Researcher: The target is a DUF503 family protein from Luteitalea sp., possibly a single domain of it: MTQLQELLERCREQLHAVPGVTGTGLGLKQGTTSDIVICVFVRPSTDVTKVKEVVEALVGTDRVEIQAMDTPEGSSSLPPTDDR

The starting nanobody, numbered sequentially along its chain, is: QVQLVESGGGLVQVGGSLRLSCVVSGSVSSLPYVGWYRQAPGKRREMVADIILYAPPKYAGSVKGRFTISRDNAKKTSYLQMNNVKPEDTGVYYCRLLAQGDYWGQGTQVTVSS

This is the structural model for those sequences.
Amino acid sequence: MTQLQELLERCREQLHAVPGVTGTGLGLKQGTTSDIVICVFVRPSTDVTKVKEVVEALVGTDRVEIQAMDTPEGSSSLPPTDDR
Amino acid sequence: QVQLVESGGGLVQVGGSLRLSCVVSGSVSSLPYVGWYRQAPGKRREMVADIILYAPPKYAGSVKGRFTISRDNAKKTSYLQMNNVKPEDTGVYYCRLLAQGDYWGQGTQVTVSS
Repeated sequence: MTQLQELLERCREQLHAVPGVTGTGLGLKQGTTSDIVICVFVRPSTDVTKVKEVVEALVGTDRVEIQAMDTPEGSSSLPPTDDR
Repeated sequence: QVQLVESGGGLVQVGGSLRLSCVVSGSVSSLPYVGWYRQAPGKRREMVADIILYAPPKYAGSVKGRFTISRDNAKKTSYLQMNNVKPEDTGVYYCRLLAQGDYWGQGTQVTVSS
């Protein structure tokens, strides 16, 4: 934990400089209950392939997970409206 | 093991130019982040310029327009072109690599004489 937190602190500025990245933090790897990784959050329209290449090169494939921010599900029921 | 070796430092007159090189050796497949930092006597180490893959280079305000950072991934080398140098550019220049670790070179001295 301390080593991963130190890595995140050292690389935080660089991770946020990657186009499409909106946030970083420590979190659980998806599908696990105890595996802590650096989570990198990206905008939904982000080119994840480029982000993955950079962030994995910065911190390591097994130390990072990219998470896309979800599109709001609640707005899908709104009827079409004028362009205003 | 990853090693960074800076070169190209030395004595330069005010208004002159120098080109610094940082050669990265060891088991590193790419240069996702390279930074150049400097430390003047009695001051903290400061970022001068850095470059990250897929983003434009960034520069400290004090060197913008005078210094240019570049990277050659095939040679695993970064360059810092220093033009129109000023006395305040005097210091030890360090190369930094972030690539699954945080690596620093030993530094190269740049001395600007009037």

Modeller: All structures and binding outcomes here are computed predictions, not measurements.

Researcher: The first candidate is p.Pro32Gln, in the binder's CDR1. How does it compare with the start, our initial reference?

Modeller: Predicted affinity falls sharply. Pro32 rests against Ala57 and Leu58 on a target helix, while the glutamine variant has no reliable pose. A compact, nonpolar ring probably suits that patch better than a long polar side chain, and may also steady the loop.

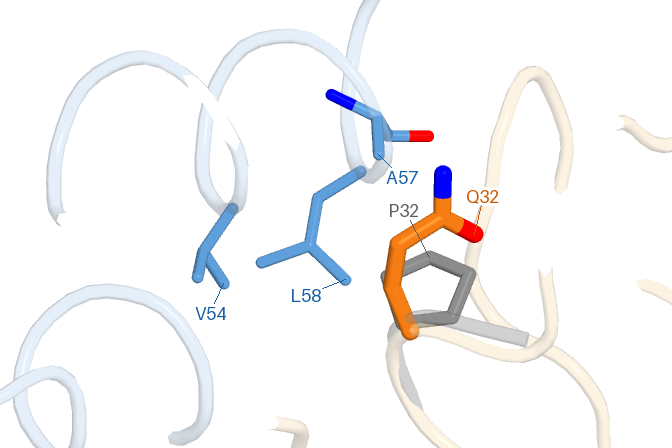
Binder p.Pro32Gln laid onto the earlier pose near Val54, Ala57 and Leu58, with the old side chain gray, the new one orange and target residues blue. Dashes in these pictures mark polar contacts in a single prediction; a bond that most other predictions lack is treated as absent in the text.

Researcher: What about p.Ile52Leu in CDR2 together with p.Ala99Tyr in CDR3?

Modeller: The pair is expected to enhance affinity and becomes the reference. Ile52 lies against target Gln14 and Val54, whereas Leu52 meets Ala17, Val18 and Leu58, an entirely nonpolar group. Position 99 only grazes target Ala57 and Leu58 with either residue. Binder Arg96 also gains a hydrogen bond to the backbone of target Arg10. The contacts suggest a better fit for leucine, but neither substitution can take the credit alone.

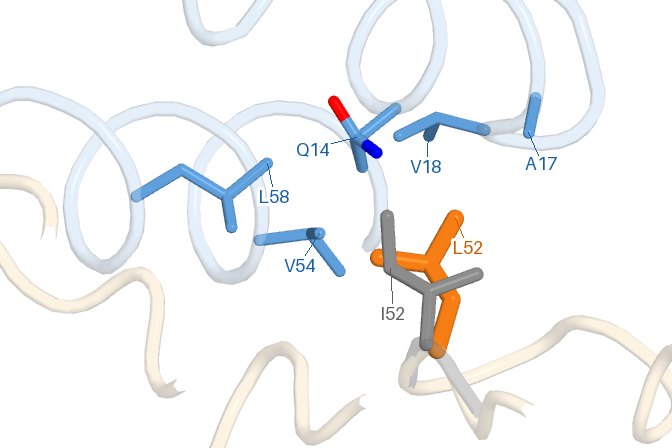
Binder p.Ile52Leu with target Gln14, Ala17, Val18, Val54 and Leu58.

Researcher: What does p.Leu52Phe do at that same position?

Modeller: Computed binding goes down steeply, so leucine stays. Its contacts with target Ala17, Val18 and Leu58 give way to an uncertain pose. Phenylalanine is also hydrophobic, so the likely difficulty is fitting a broad, rigid ring between the target's helices.

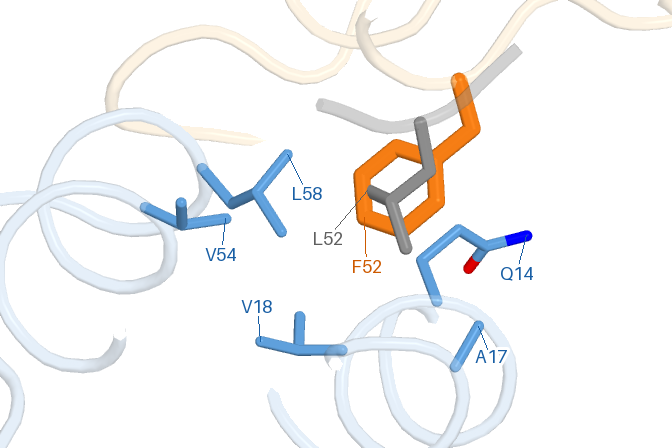
Binder p.Leu52Phe among target Gln14, Ala17, Val18, Val54 and Leu58.

Researcher: And p.Gln100Phe, in CDR3?

Modeller: It scores below the reference in predicted binding and is dropped. Gln100 makes backbone-to-backbone hydrogen bonds with target Ala57 and Leu58 and touches Gly60. Phe100 lies against Glu56 and Ala57 and keeps only the Ala57 bond. Binder Leu52 and Tyr54 pick up contacts, but Pro32 loses target Leu58, Leu98 loses Cys11, and Arg96 loses its bond to Arg10. The ring seems to shift the binder's seating.

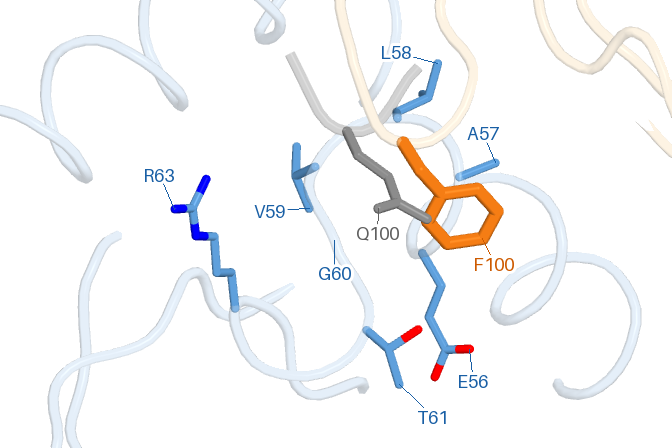
Binder p.Gln100Phe beside target Glu56 through Thr61, and Arg63.

Researcher: Back in CDR1, how does p.Tyr33Asn fare?

Modeller: Predicted affinity drops far below that of the reference, which stands. Tyr33 packs against target Gln14, and with asparagine the complex cannot be placed confidently. A short amide presumably cannot replace the broad surface of the aromatic ring.

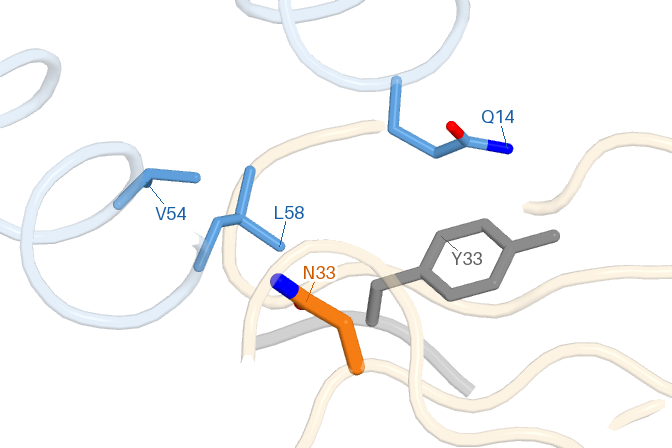
Binder p.Tyr33Asn laid onto the earlier pose, near target Gln14, Val54 and Leu58.

Researcher: There is a tyrosine in CDR2 as well. What happens with p.Tyr54Gln?

Modeller: This is expected to reduce affinity, so tyrosine is kept. Binder Tyr54 covers target Lys50, Glu53 and Val54 and hydrogen-bonds to Glu53. Glutamine finds no lasting contact, and neighbouring Leu53 loses touch with target Glu53. Tyrosine probably suits this partly charged helix face by combining a packing surface with a polar tip.

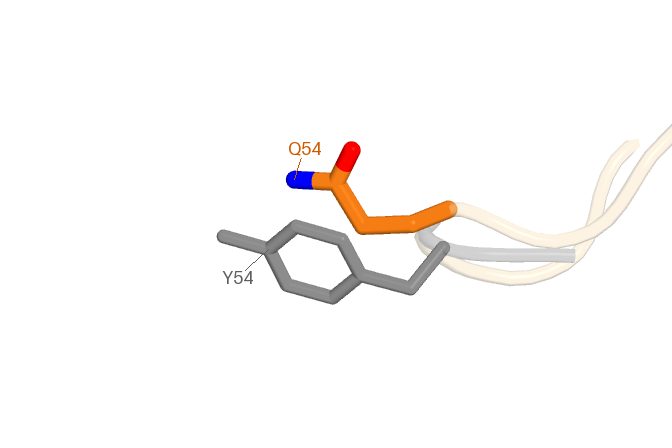
Binder p.Tyr54Gln, with the old binder laid onto the new pose and no target residue near enough to draw.

Researcher: What about removing the hydroxyl at position 99, with p.Tyr99Phe?

Modeller: Computed binding is essentially unchanged, and the reference keeps Tyr99. Either ring only brushes target Ala57 and Leu58, so the hydroxyl appears to contribute little.

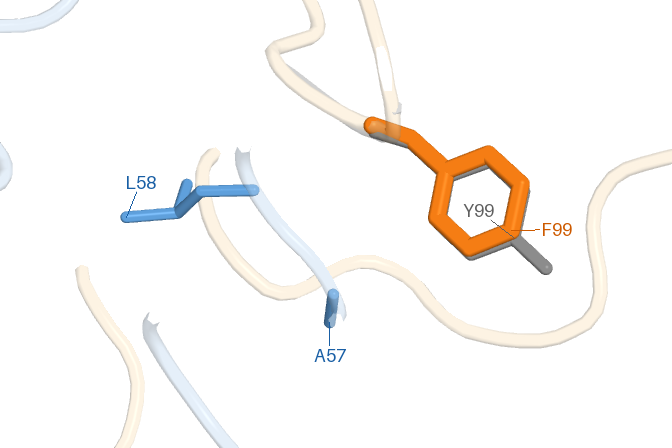
Binder p.Tyr99Phe near target Ala57 and Leu58.

Researcher: How does p.Ala55Gln, in CDR2, compare?

Modeller: Predicted affinity rises, and this candidate is the new reference. Ala55 scarcely reaches target Ala17 and Pro19, while the longer glutamine packs against Pro19, in the loop after the first helix. That added reach plausibly explains the gain, which comes even though binder Leu53 loses its contact with target Glu53.

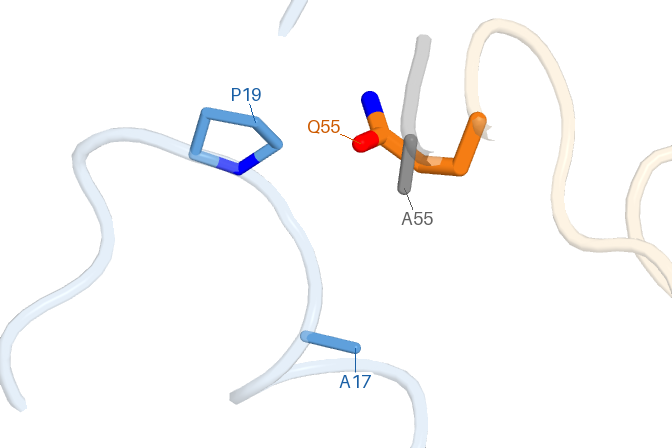
Binder p.Ala55Gln near target Ala17 and Pro19.

Researcher: Returning to position 52, what does p.Leu52Tyr give?

Modeller: A large fall in predicted affinity, so the reference holds. Leucine fits against target Ala17, Val18 and Leu58, but tyrosine yields no dependable pose. With phenylalanine behaving the same way, this site looks too tight for an aromatic ring.

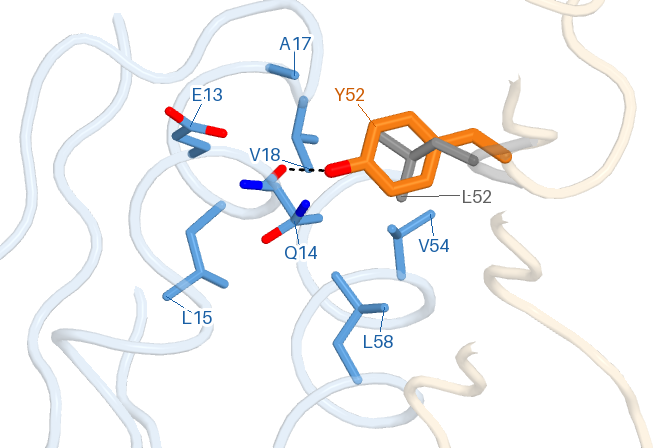
Binder p.Leu52Tyr among target Glu13, Gln14, Leu15, Ala17, Val18, Val54 and Leu58.

Researcher: And an aromatic at position 55, p.Gln55Phe?

Modeller: Computed binding goes down, and glutamine remains. Phe55 adds target Val18 and Val54 to the Pro19 contact, and binder Gln100 gains Val59. However, binder Leu52 and Leu98 both lose target Leu58, and Leu53 loses Val54. The ring seems to win local contacts at the expense of more useful central packing.

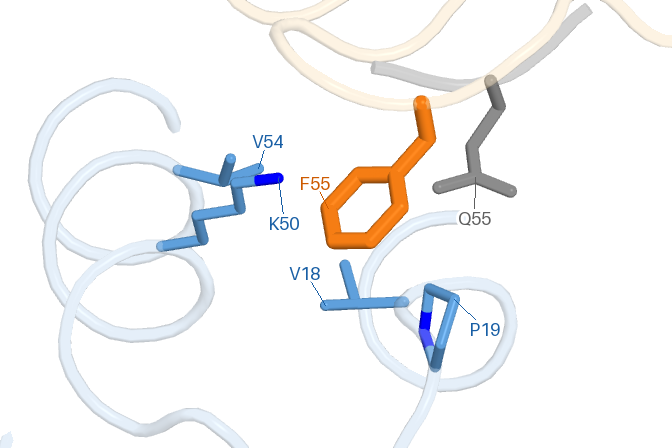
Binder p.Gln55Phe with target Val18, Pro19, Lys50 and Val54.

Researcher: What comes of combining p.Pro32Tyr and p.Leu52Arg?

Modeller: The candidate scores far below the reference in predicted binding and is set aside. Pro32 and Leu52 both pack against target Leu58, and replacing them leaves no trustworthy pose. A bulky ring at 32 or a charge in the nonpolar site at 52 could each be responsible, and this pair cannot separate them.

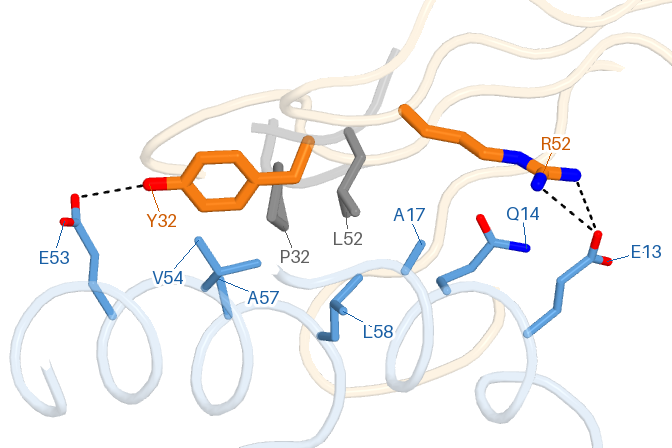
Binder p.Pro32Tyr and p.Leu52Arg with target Glu13, Gln14, Ala17, Glu53, Val54, Ala57 and Leu58.

Researcher: How about p.Tyr33Ile with p.Gln55Arg?

Modeller: Together they are expected to reduce affinity greatly, and neither is kept. Tyr33 on target Gln14 and Gln55 on target Pro19 are both replaced, and the binder's placement becomes uncertain. The asparagine result makes the loss of Tyr33 a reasonable suspect, though arginine may contribute too.

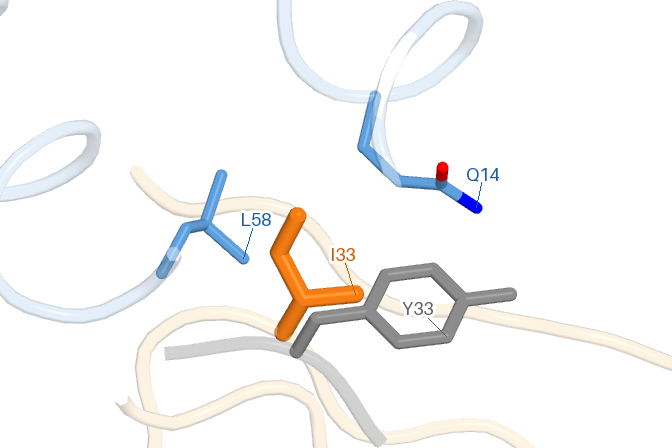
Binder p.Tyr33Ile near target Gln14 and Leu58.

Researcher: What does p.Pro32Ile do on its own?

Modeller: Predicted affinity falls, so proline stays. Ile32 touches target Val54 and Ala57 in place of Ala57 and Leu58. Binder Leu53 regains target Glu53, but Leu52 loses Leu58, and so does the backbone hydrogen bond from Gly101. Isoleucine retains a pose where glutamine does not, which suggests that nonpolar character helps while proline's shape matters too.

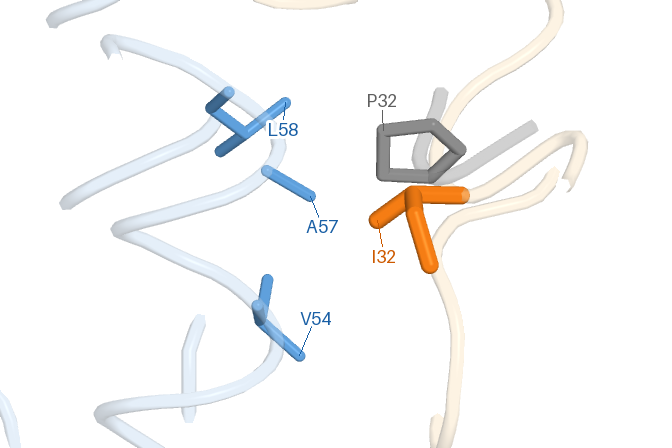
Binder p.Pro32Ile against target Val54, Ala57 and Leu58.

Researcher: In CDR3, what is the effect of p.Arg96Lys with p.Leu98Met?

Modeller: Computed binding goes down, leaving the reference in place. Lys96 has no stable contact where arginine bonds to the backbone of target Arg10. Met98 keeps target Cys11 and Gln14 but lacks leucine's contact with Leu58. Binder Leu52 also trades Leu58 for Gln14, and Asp102 leaves Arg10, while Tyr99 and Gln100 gain packing. Similar charge and hydrophobicity seem insufficient here, although the cost cannot be assigned to either substitution.

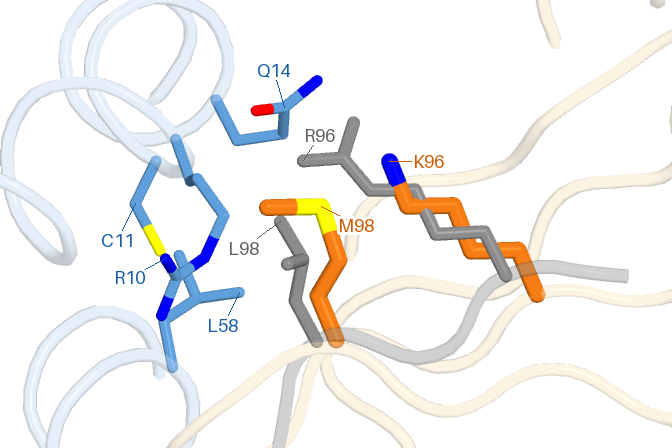
Binder p.Arg96Lys and p.Leu98Met with target Arg10, Cys11, Gln14 and Leu58.

Researcher: And p.Leu98Phe paired with p.Gly101Leu?

Modeller: This pair scores below the reference in predicted binding and is not carried forward. Phe98 keeps target Cys11 and Leu58 and adds Leu7 and Arg10, but leaves Gln14. Binder Gln100 gains target Val59. Leu101 merely skims target Leu58, without the backbone hydrogen bond that glycine makes. Glycine may permit a backbone shape that leucine resists, but the ring at 98 could also be at fault.

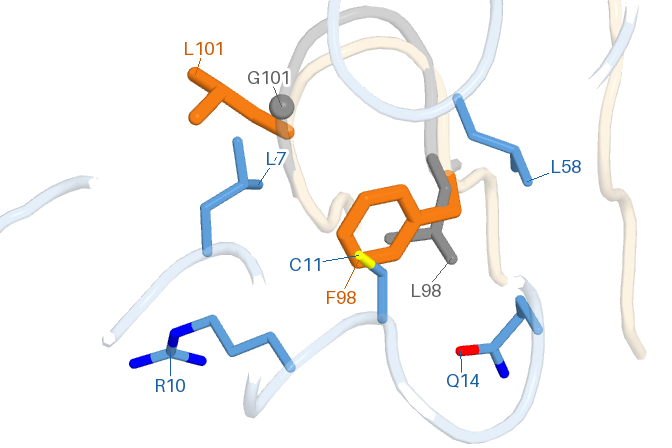
Binder p.Leu98Phe and p.Gly101Leu with target Leu7, Arg10, Cys11, Gln14 and Leu58.

Researcher: What happens with p.Tyr33Lys and p.Leu98Ile together?

Modeller: Predicted affinity falls a long way, and both are discarded. Tyr33 and Leu98 share target Gln14, with Leu98 also reaching Cys11 and Leu58, and the variant has no convincing pose. Every candidate lacking Tyr33 behaves this way, so it says little about isoleucine at 98 alone.

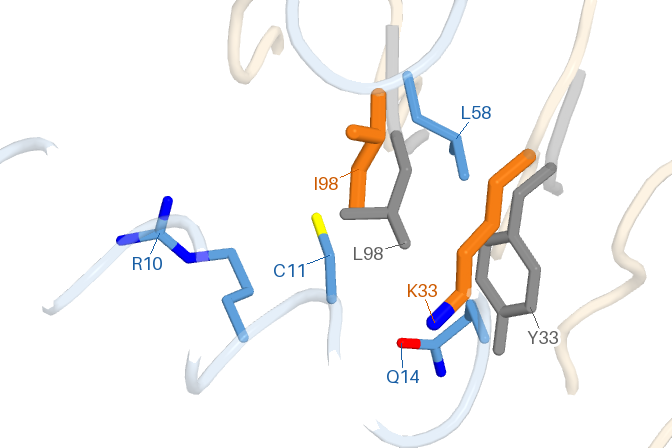
Binder p.Tyr33Lys and p.Leu98Ile near target Arg10, Cys11, Gln14 and Leu58.

Researcher: What if position 100 loses its side chain, with p.Gln100Gly?

Modeller: Computed binding stays about level, and the reference keeps glutamine. Gly100 loses the packing on target Gly60 but retains the backbone hydrogen bonds to Ala57, Leu58 and Arg63. Binder Arg96 gains a bond to target Gln14, while Leu53 loses Val54 and Asp102 loses Arg10. Position 100 appears to work mainly through its backbone, whose bonding glycine preserves and phenylalanine disturbs.

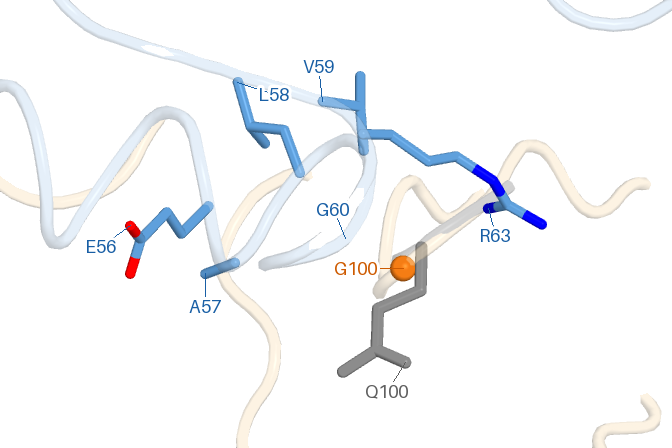
Binder p.Gln100Gly beside target Glu56 through Gly60, and Arg63.

Researcher: Which design comes out best overall?

Modeller: The one carrying p.Ile52Leu, p.Ala55Gln and p.Ala99Tyr. Its predicted affinity is far above that of the start, with moderate confidence in the modelled interface. Its sequence is: QVQLVESGGGLVQVGGSLRLSCVVSGSVSSLPYVGWYRQAPGKRREMVADILLYQPPKYAGSVKGRFTISRDNAKKTSYLQMNNVKPEDTGVYYCRLLYQGDYWGQGTQVTVSS

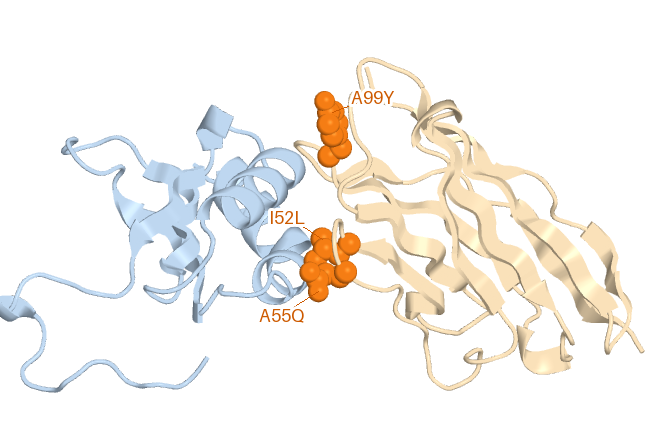
The final complex, with the target pale blue, the binder pale orange and side chains that differ from the start as orange spheres.

Researcher: So what does this target want from a binder?

Modeller: The predictions favor close, modestly sized nonpolar packing around target Leu58, supplied by binder Pro32, Leu52 and Leu98. Leu52 also covers target Ala17 and Val18, and Leu98 reaches Cys11 and Gln14. Around that centre, they favor tyrosine at 33 against target Gln14, tyrosine at 54 along Lys50, Glu53 and Val54, and glutamine at 55 reaching Pro19.

In CDR3, the favored arrangement has the backbone of 100 and 101 hydrogen-bonded to the end of the target helix at Ala57 and Leu58. Glutamine or glycine serves at 100, and tyrosine or phenylalanine at 99. Arg96, Leu98 and Gly101 look worth keeping, though they are changed only in pairs.

The predictions argue against aromatic rings at 52, 55 or 100, and against replacing Pro32, Tyr33 or Tyr54. Extra contacts at the edge do not appear to compensate for loosening the hold on target Leu58.